# Varying an antibody Fv against a bacterial DUF1905 protein

The target is a bacterial DUF1905 domain-containing protein: MEGITVTVPLWRWQPATAPGAWYFVAIEGDAADRVRLAAISGQWLDGLRGFGSARVEARIGDSSWTTSVFPHRESGGWLLPVKAAIRKAEGLGEGDAVTVTVSL

The starting Fv, with VH and VL each numbered sequentially: VH: EVQLVQSGAEVKKPGSSVKVSCKASGYTSSDDYASWVRQAPGQGLEWMGEILLLYYLPYYAQKFQGRVTITADESTSTAYMELSSLRSEDTAVYYCARRQPGEFYFQYWGQGTLVTVSS VL: NFMLTQPHSVSESPGKTVTISCTRSSGSILLYSVQWYQQRPGSAPTTVIYRDDKRASGVPDRFSGSIDSSSNSASLTISGLKTEDEADYYCQSQFWIIYVGVFGGGTKLTVL

A model of the two together, with the target as the first chain:
């Protein structure tokens, strides 16, 4: 499957009771619809209808990794976590524009 | 085997807040959703929201947006639901429940917590 | 965003079969799974059926679920009715990946 590419800001998430912080990018609009359609058509997953998450391969710069994307209620799209090793390797911080490609 | 044990019944005045706890035992995964469903006397089930325990990401039903806060504490295996600006129509049994990511059924349910809002 | 409509009550005699319907008001029922819960008075709900037609652990095979795309509805069927089946039954479904907890209004099953 051809990847879906967006450029979006990296944002930091640390609610008061959390043991640490996480970083996400939000996949929105037409890209989010394409992820949903790819997840449905590419998943032979036992006839699943509707998802709480989807498994993707993500790429930022020279870094690739496998992760899940999760619902983003505000946009109707997906949140993609960007782990610390990737942020260090690609020199990313809160607010930076991140070009990320996801494929299923 | 997972068991969900909720805090005890509460009597509250209009305009106040209530915070209900739900402690999980036998639980071996922190990537589930902790969900909250209420039931007013003689009425049906009403989903209020949930929290994805892996990232502490909350999701709220539109009806409760702005009045409900769902949190979790990994160190005690406890989820919380706080409902503010209570009204008499908030009198209900409040259930906590669990669902796995990628599943949409609530596999485990707490025993329920009666919250009565009266003056 | 959408509603699930169930009959308010159904009744049937022991040993017979009953079907409880659940009609989805918008969005195709083929795109969204349907769950069924049983609730006895004074107790928490328990899962009976998930993913349209799969029985939860410990649920007798006389409970079955089905989908009908032409009417955009789901059905819970209970054969060989027993008095212990007398309860409220709720269907539940989702809209997109972000509204997971829409319940039907509930159906009171009376076993006479």

All structures and binding outcomes here are computed predictions, and none is measured.

Design 1. The starting Fv, our first template, receives VH Y56V, Y59F and G102H with VL I98Y. VH Tyr56 lies against target Pro15, Thr17, Ala18, Pro19 and Trp22, while VH Tyr59 hydrogen-bonds to the backbone of target Pro71. VH Gly102 grazes target Gly52 and Ser53, and VL Ile98 meets target Arg73. Predicted affinity falls, and no reliable pose emerges. Losing the ring at VH 56 or the hydroxyl at VH 59 could contribute.

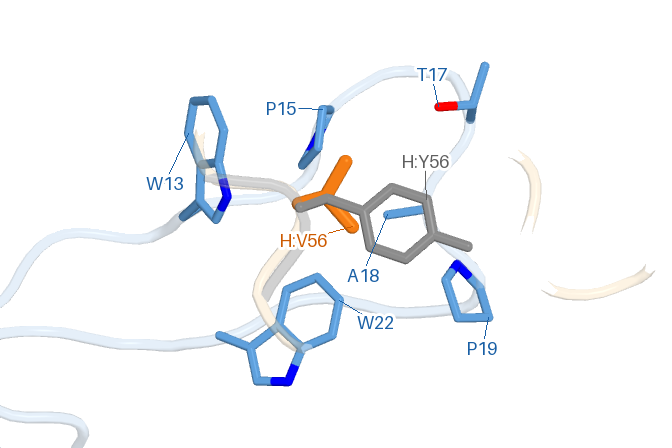
VH Y56V overlaid on the template's pose, with the old side chain gray, the new one orange, and target residues including Pro15, Pro19 and Trp22 blue. These views use one predicted model apiece and draw its polar contacts as dashes; the description keeps to bonds found in a majority of the models.

Design 2. VH Y55T replaces a tyrosine that nestles among target Trp22, Phe24, Phe70 and Pro81 and makes a backbone hydrogen bond to target Trp13. The replacement is expected to hurt. The Fv's placement becomes uncertain, perhaps because threonine is too short to fill this aromatic pocket.

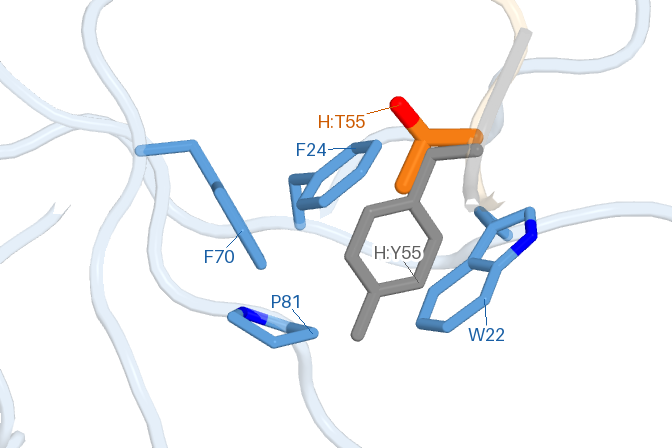
VH Y55T among target Trp22, Phe24, Phe70 and Pro81.

Design 3. VL Y32A trims a tyrosine that only brushes target Arg49. Predicted affinity falls sharply, leaving no dependable pose. So faint a contact does not explain the drop, though the ring may support the antibody's own loops.

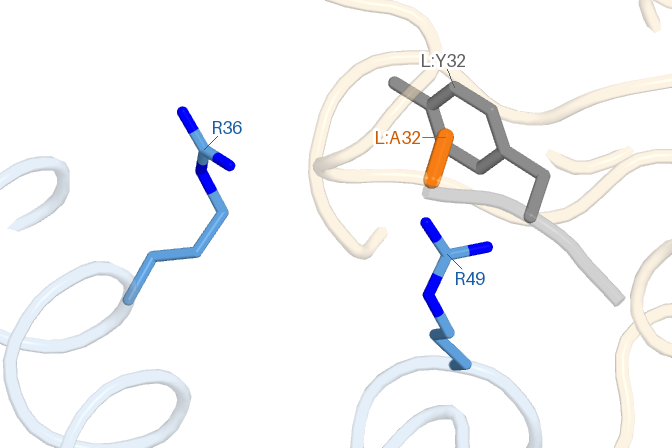
VL Y32A with target Arg36 and Arg49.

Design 4. VL Q94D and G101I alter CDR-L3, where Gln94 skims target Arg49 and Gly50 and Gly101 has no lasting contact. Predicted affinity rises, and this becomes the template. The pose shifts, and both new residues rest on target Phe51. VL Tyr99 takes over from VL Ile97 on target Phe51 and Pro71, while VH Phe104 trades target Gly52 for Arg49. Fuller burial of the Phe51 ring may explain the gain, which belongs to the pair.

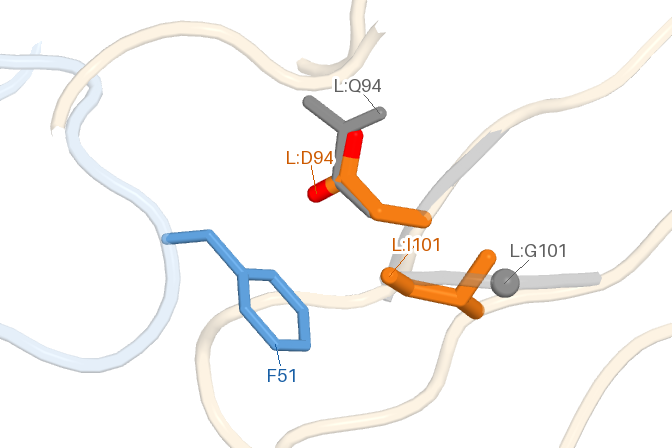
VL Q94D and G101I around target Phe51, with the earlier Fv overlaid on the variant's pose.

Design 5. VH Y55F, Y56G, R99S and F104V come together. VH Tyr55 occupies the aromatic pocket, and VH Tyr56 covers the target's Pro15 loop. VH Arg99 and Phe104 both touch target Phe51, the latter also reaching Arg49 and Gly50. The set is expected to hurt badly and yields no trustworthy pose. Removing bulk from two patches at once may be responsible, but no single replacement can be blamed.

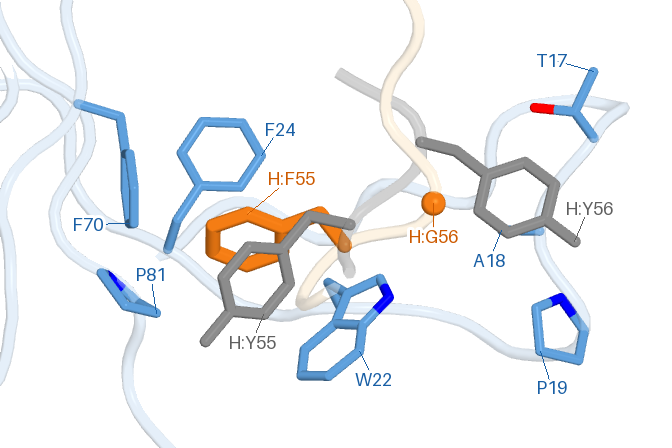
VH Y55F and Y56G with target Thr17, Pro19, Trp22, Phe24 and Phe70.

Design 6. VH L52N, Y55F and F104L join VL V100I. VH Leu52 leans on target Phe70 by the pocket holding VH Tyr55, VH Phe104 spans target Arg49 to Phe51, and VL Val100 grazes that same Phe51. There is a large fall in predicted affinity, and the pose is unresolved. Among several possible causes, polar asparagine is a poor partner for a phenyl ring.

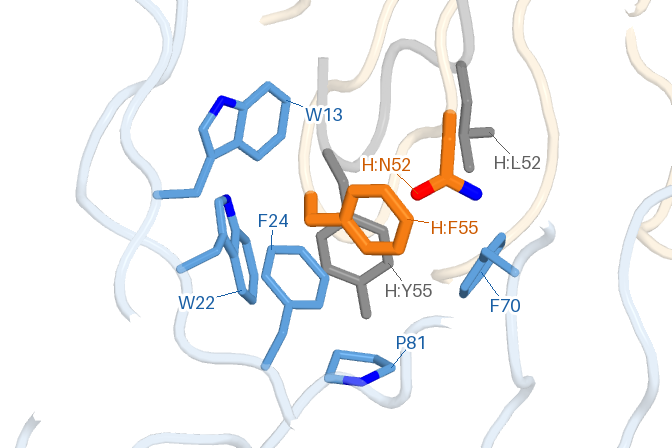
VH Y55F and L52N near target Trp13, Trp22, Phe24 and Phe70.

Design 7. VH L52M and Y55F change the leucine on target Phe70 and the pocket tyrosine. Predicted affinity falls steeply, with no convincing placement for the Fv. All three designs containing Y55F fare much worse, suggesting that the hydroxyl matters, although each carries other replacements too.

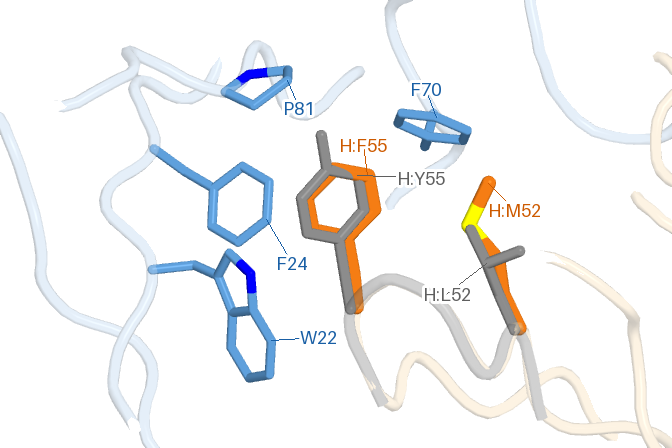
VH Y55F and L52M overlaid on the template's pose, with target Trp22, Phe24, Phe70 and Pro81.

Design 8. VL Y99L replaces a tyrosine that contacts target Phe51, Gly52, Pro71 and Arg73, with a backbone hydrogen bond to the last. Predicted affinity holds roughly steady, and the template stays. Leucine keeps only Pro71; VH Phe104 also loses target Arg49, and VL Ile101 loses target Phe51. These contacts appear individually modest or easily compensated.

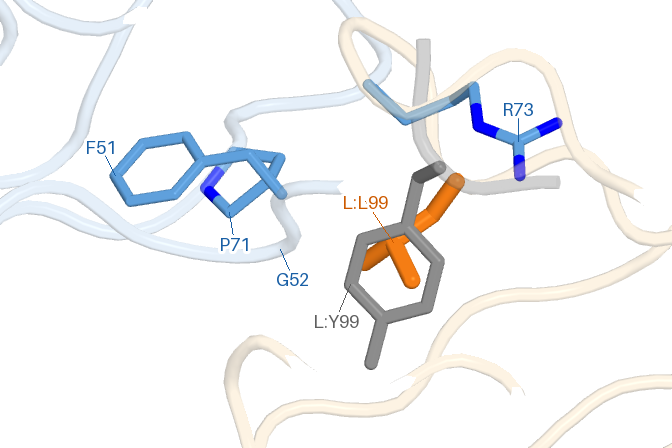
VL Y99L beside target Phe51, Gly52, Pro71 and Arg73.

Design 9. VH F104V, now alone, removes the ring lying across target Arg49, Gly50 and Phe51. It is expected to help, and it enters the template. Valine retains the Phe51 contact and adds none, so a smaller side chain may simply fit this crowded spot better. In design 5, its companions masked any benefit.

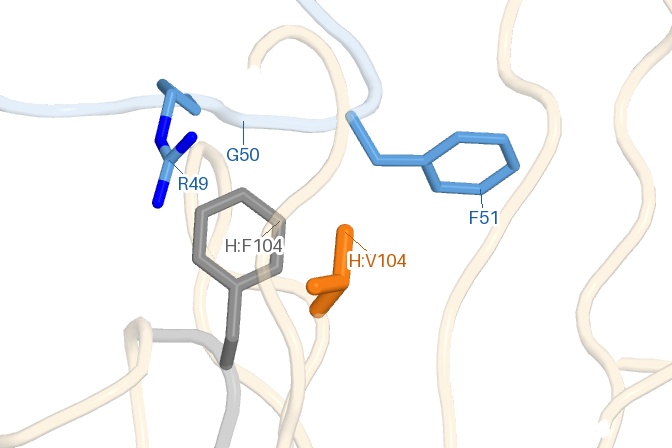
VH F104V next to target Arg49, Gly50 and Phe51.

Design 10. VH Y56G removes the side chain resting on target Pro15, Ala18, Pro19 and Trp22. Predicted affinity falls. Glycine scarcely reaches target Trp13 and Pro15, while VH Leu54 gains packing and a backbone hydrogen bond with target Trp22. That apparently cannot replace a broad ring laid against a proline-rich loop.

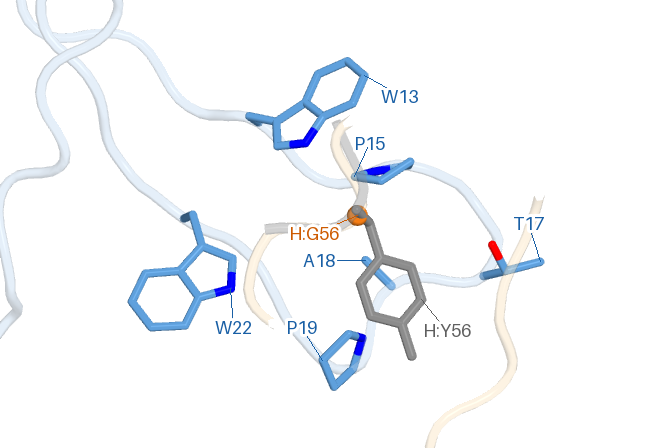
VH Y56G with target Trp13, Pro15, Ala18, Pro19 and Trp22.

Design 11. VL L30R and W96F replace a leucine that brushes target Arg49 and a tryptophan against target Ile40 and Phe51. Little changes in predicted affinity, so neither is kept. The new arginine stays peripheral, and phenylalanine preserves both of the tryptophan's contacts while adding target Gln43. A smaller aromatic ring seems sufficient here.

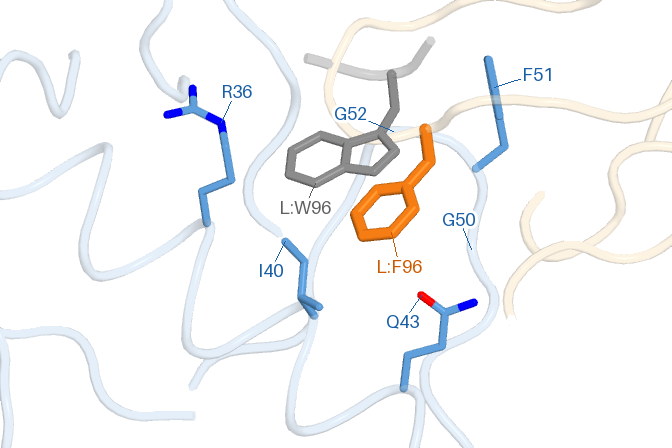
VL W96F near target Ile40, Gln43 and Phe51.

Design 12. VH L52I and P58L accompany VL R51W and Y99Q. VH Leu52 touches target Phe70, VH Pro58 skims target Trp13, VL Arg51 has no consistent partner, and VL Tyr99 meets target Phe51 and Pro71. The combination is expected to hurt. Isoleucine keeps Phe70, leucine finds no stable contact, and tryptophan reaches target Leu45. Glutamine holds Pro71 and gains a backbone hydrogen bond to target Arg73 but gives up Phe51. Elsewhere, VH Leu57 trades target Leu79 for Phe70, and VH Ala72 loses its hydrogen bond to target Thr17. The scattered losses may outweigh the gains.

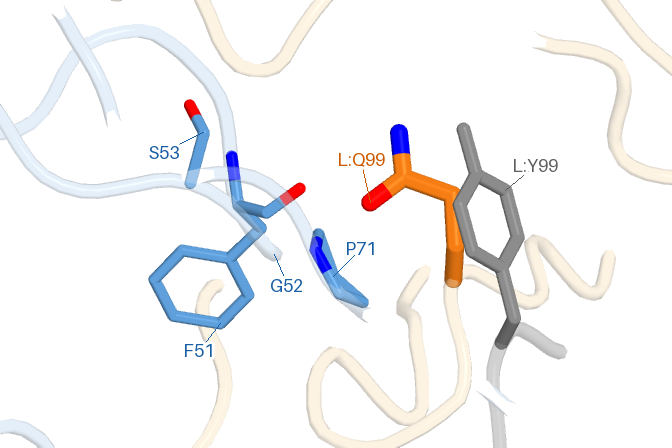
VL Y99Q with target Phe51, Gly52 and Pro71, the template overlaid on the variant's pose.

Design 13. VH P58A comes with VL D52E, D94S and F95D. VH Pro58 grazes target Trp13, and VL Asp52 forms a salt bridge with target Arg49. VL Asp94 presses on target Phe51, which VL Phe95 only brushes. Predicted affinity rises, and all four pass into the template. Alanine now lightly touches target Arg73, glutamate keeps the salt bridge, and the Phe51 contacts persist. Such similar contacts leave the gain unexplained, though neutral serine may suit a hydrophobic neighbor better than aspartate does.

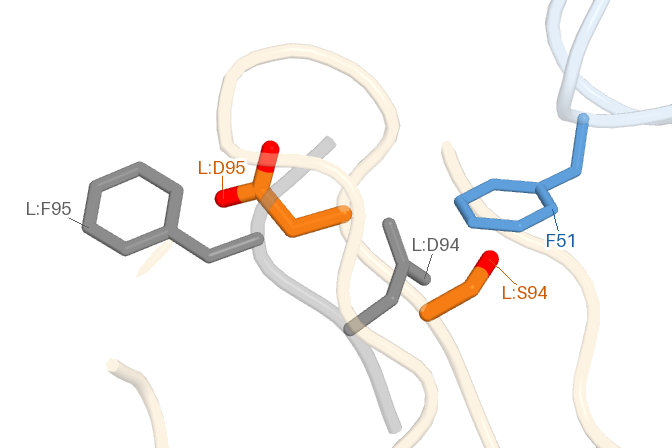
VL D94S and F95D beside target Phe51.

Design 14. VH Y55I puts a branched aliphatic residue where tyrosine contacts target Trp22, Phe24, Phe70 and Pro81. Predicted affinity falls a long way. Isoleucine reaches only Trp22 and Phe24 and lacks the backbone hydrogen bond to target Trp13. VH Tyr56 and Leu57 also lose contacts, despite new hydrogen bonds to target Arg73 elsewhere. Hydrophobicity alone seems insufficient for this pocket.

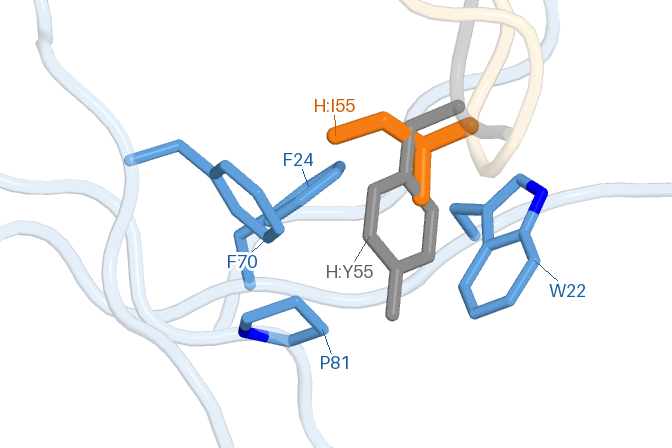
VH Y55I among target Trp22, Phe24, Phe70 and Pro81.

Design 15. VH V104D and VL L31Y replace a valine on target Gly50 and Phe51 and a leucine that just reaches target Arg49. The pair is expected to make little difference, and the template stands. Aspartate still meets Phe51, while tyrosine makes no regular contact. Small size may count for more than polarity at VH 104.

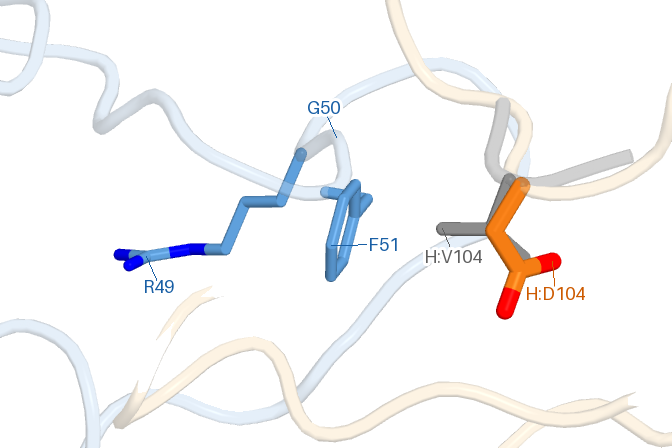
VH V104D with target Arg49, Gly50 and Phe51.

Design 16. VH Y56G and A58P remove the ring on target Pro15, Thr17, Ala18 and Trp22 and restore proline where alanine grazes target Arg73. Together they are expected to hurt. Both new residues make only glancing contacts, although VH Leu54 picks up target Trp22 and VL Tyr99 gains target Arg73. Given design 10, the missing ring is the likelier cause.

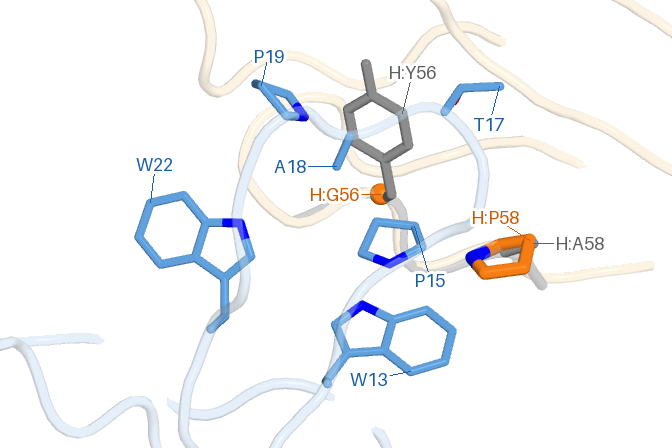
VH Y56G and A58P near target Trp13, Pro15, Thr17 and Trp22.

The best overall is design 13, with predicted affinity far above the start and a confidently modelled interface. It carries VH P58A and F104V and VL D52E, Q94S, F95D and G101I: VH: EVQLVQSGAEVKKPGSSVKVSCKASGYTSSDDYASWVRQAPGQGLEWMGEILLLYYLAYYAQKFQGRVTITADESTSTAYMELSSLRSEDTAVYYCARRQPGEVYFQYWGQGTLVTVSS VL: NFMLTQPHSVSESPGKTVTISCTRSSGSILLYSVQWYQQRPGSAPTTVIYREDKRASGVPDRFSGSIDSSSNSASLTISGLKTEDEADYYCQSSDWIIYVIVFGGGTKLTVL

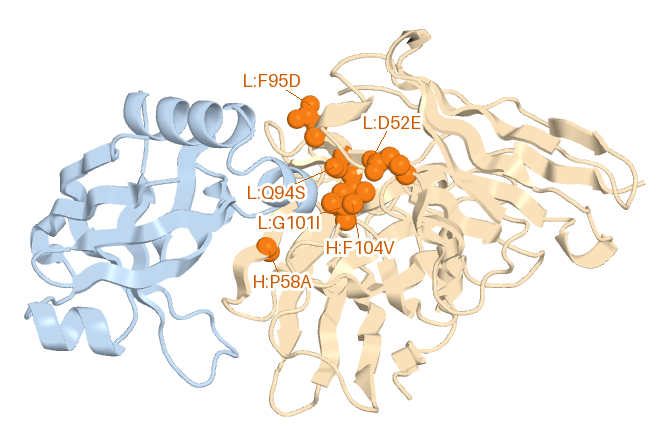
The whole final complex, with the target pale blue, the Fv pale orange and side chains that differ from the start as orange spheres.

The predictions favor a binder that holds two hydrophobic patches. On one, VH Tyr55 fills the pocket of target Trp22, Phe24, Phe70 and Pro81, and VH Tyr56 covers the target's Pro15 loop. VH Leu52 and Leu57 add nonpolar packing, while VH Tyr59 hydrogen-bonds to the backbone of target Pro71. On the other, target Phe51 is surrounded by VH Arg99, a compact residue at VH 104, an aromatic at VL 96, and VL Ser94, Tyr99 and Ile101. Nearby, an acidic residue at VL 52 pairs with target Arg49.

The predictions leave some freedom at VL 30, 31, 96 and 99. They argue against replacing VH Tyr55, stripping the ring from VH Tyr56, returning to bulky phenylalanine at VH 104, or cutting back VL Tyr32, however little it appears to touch.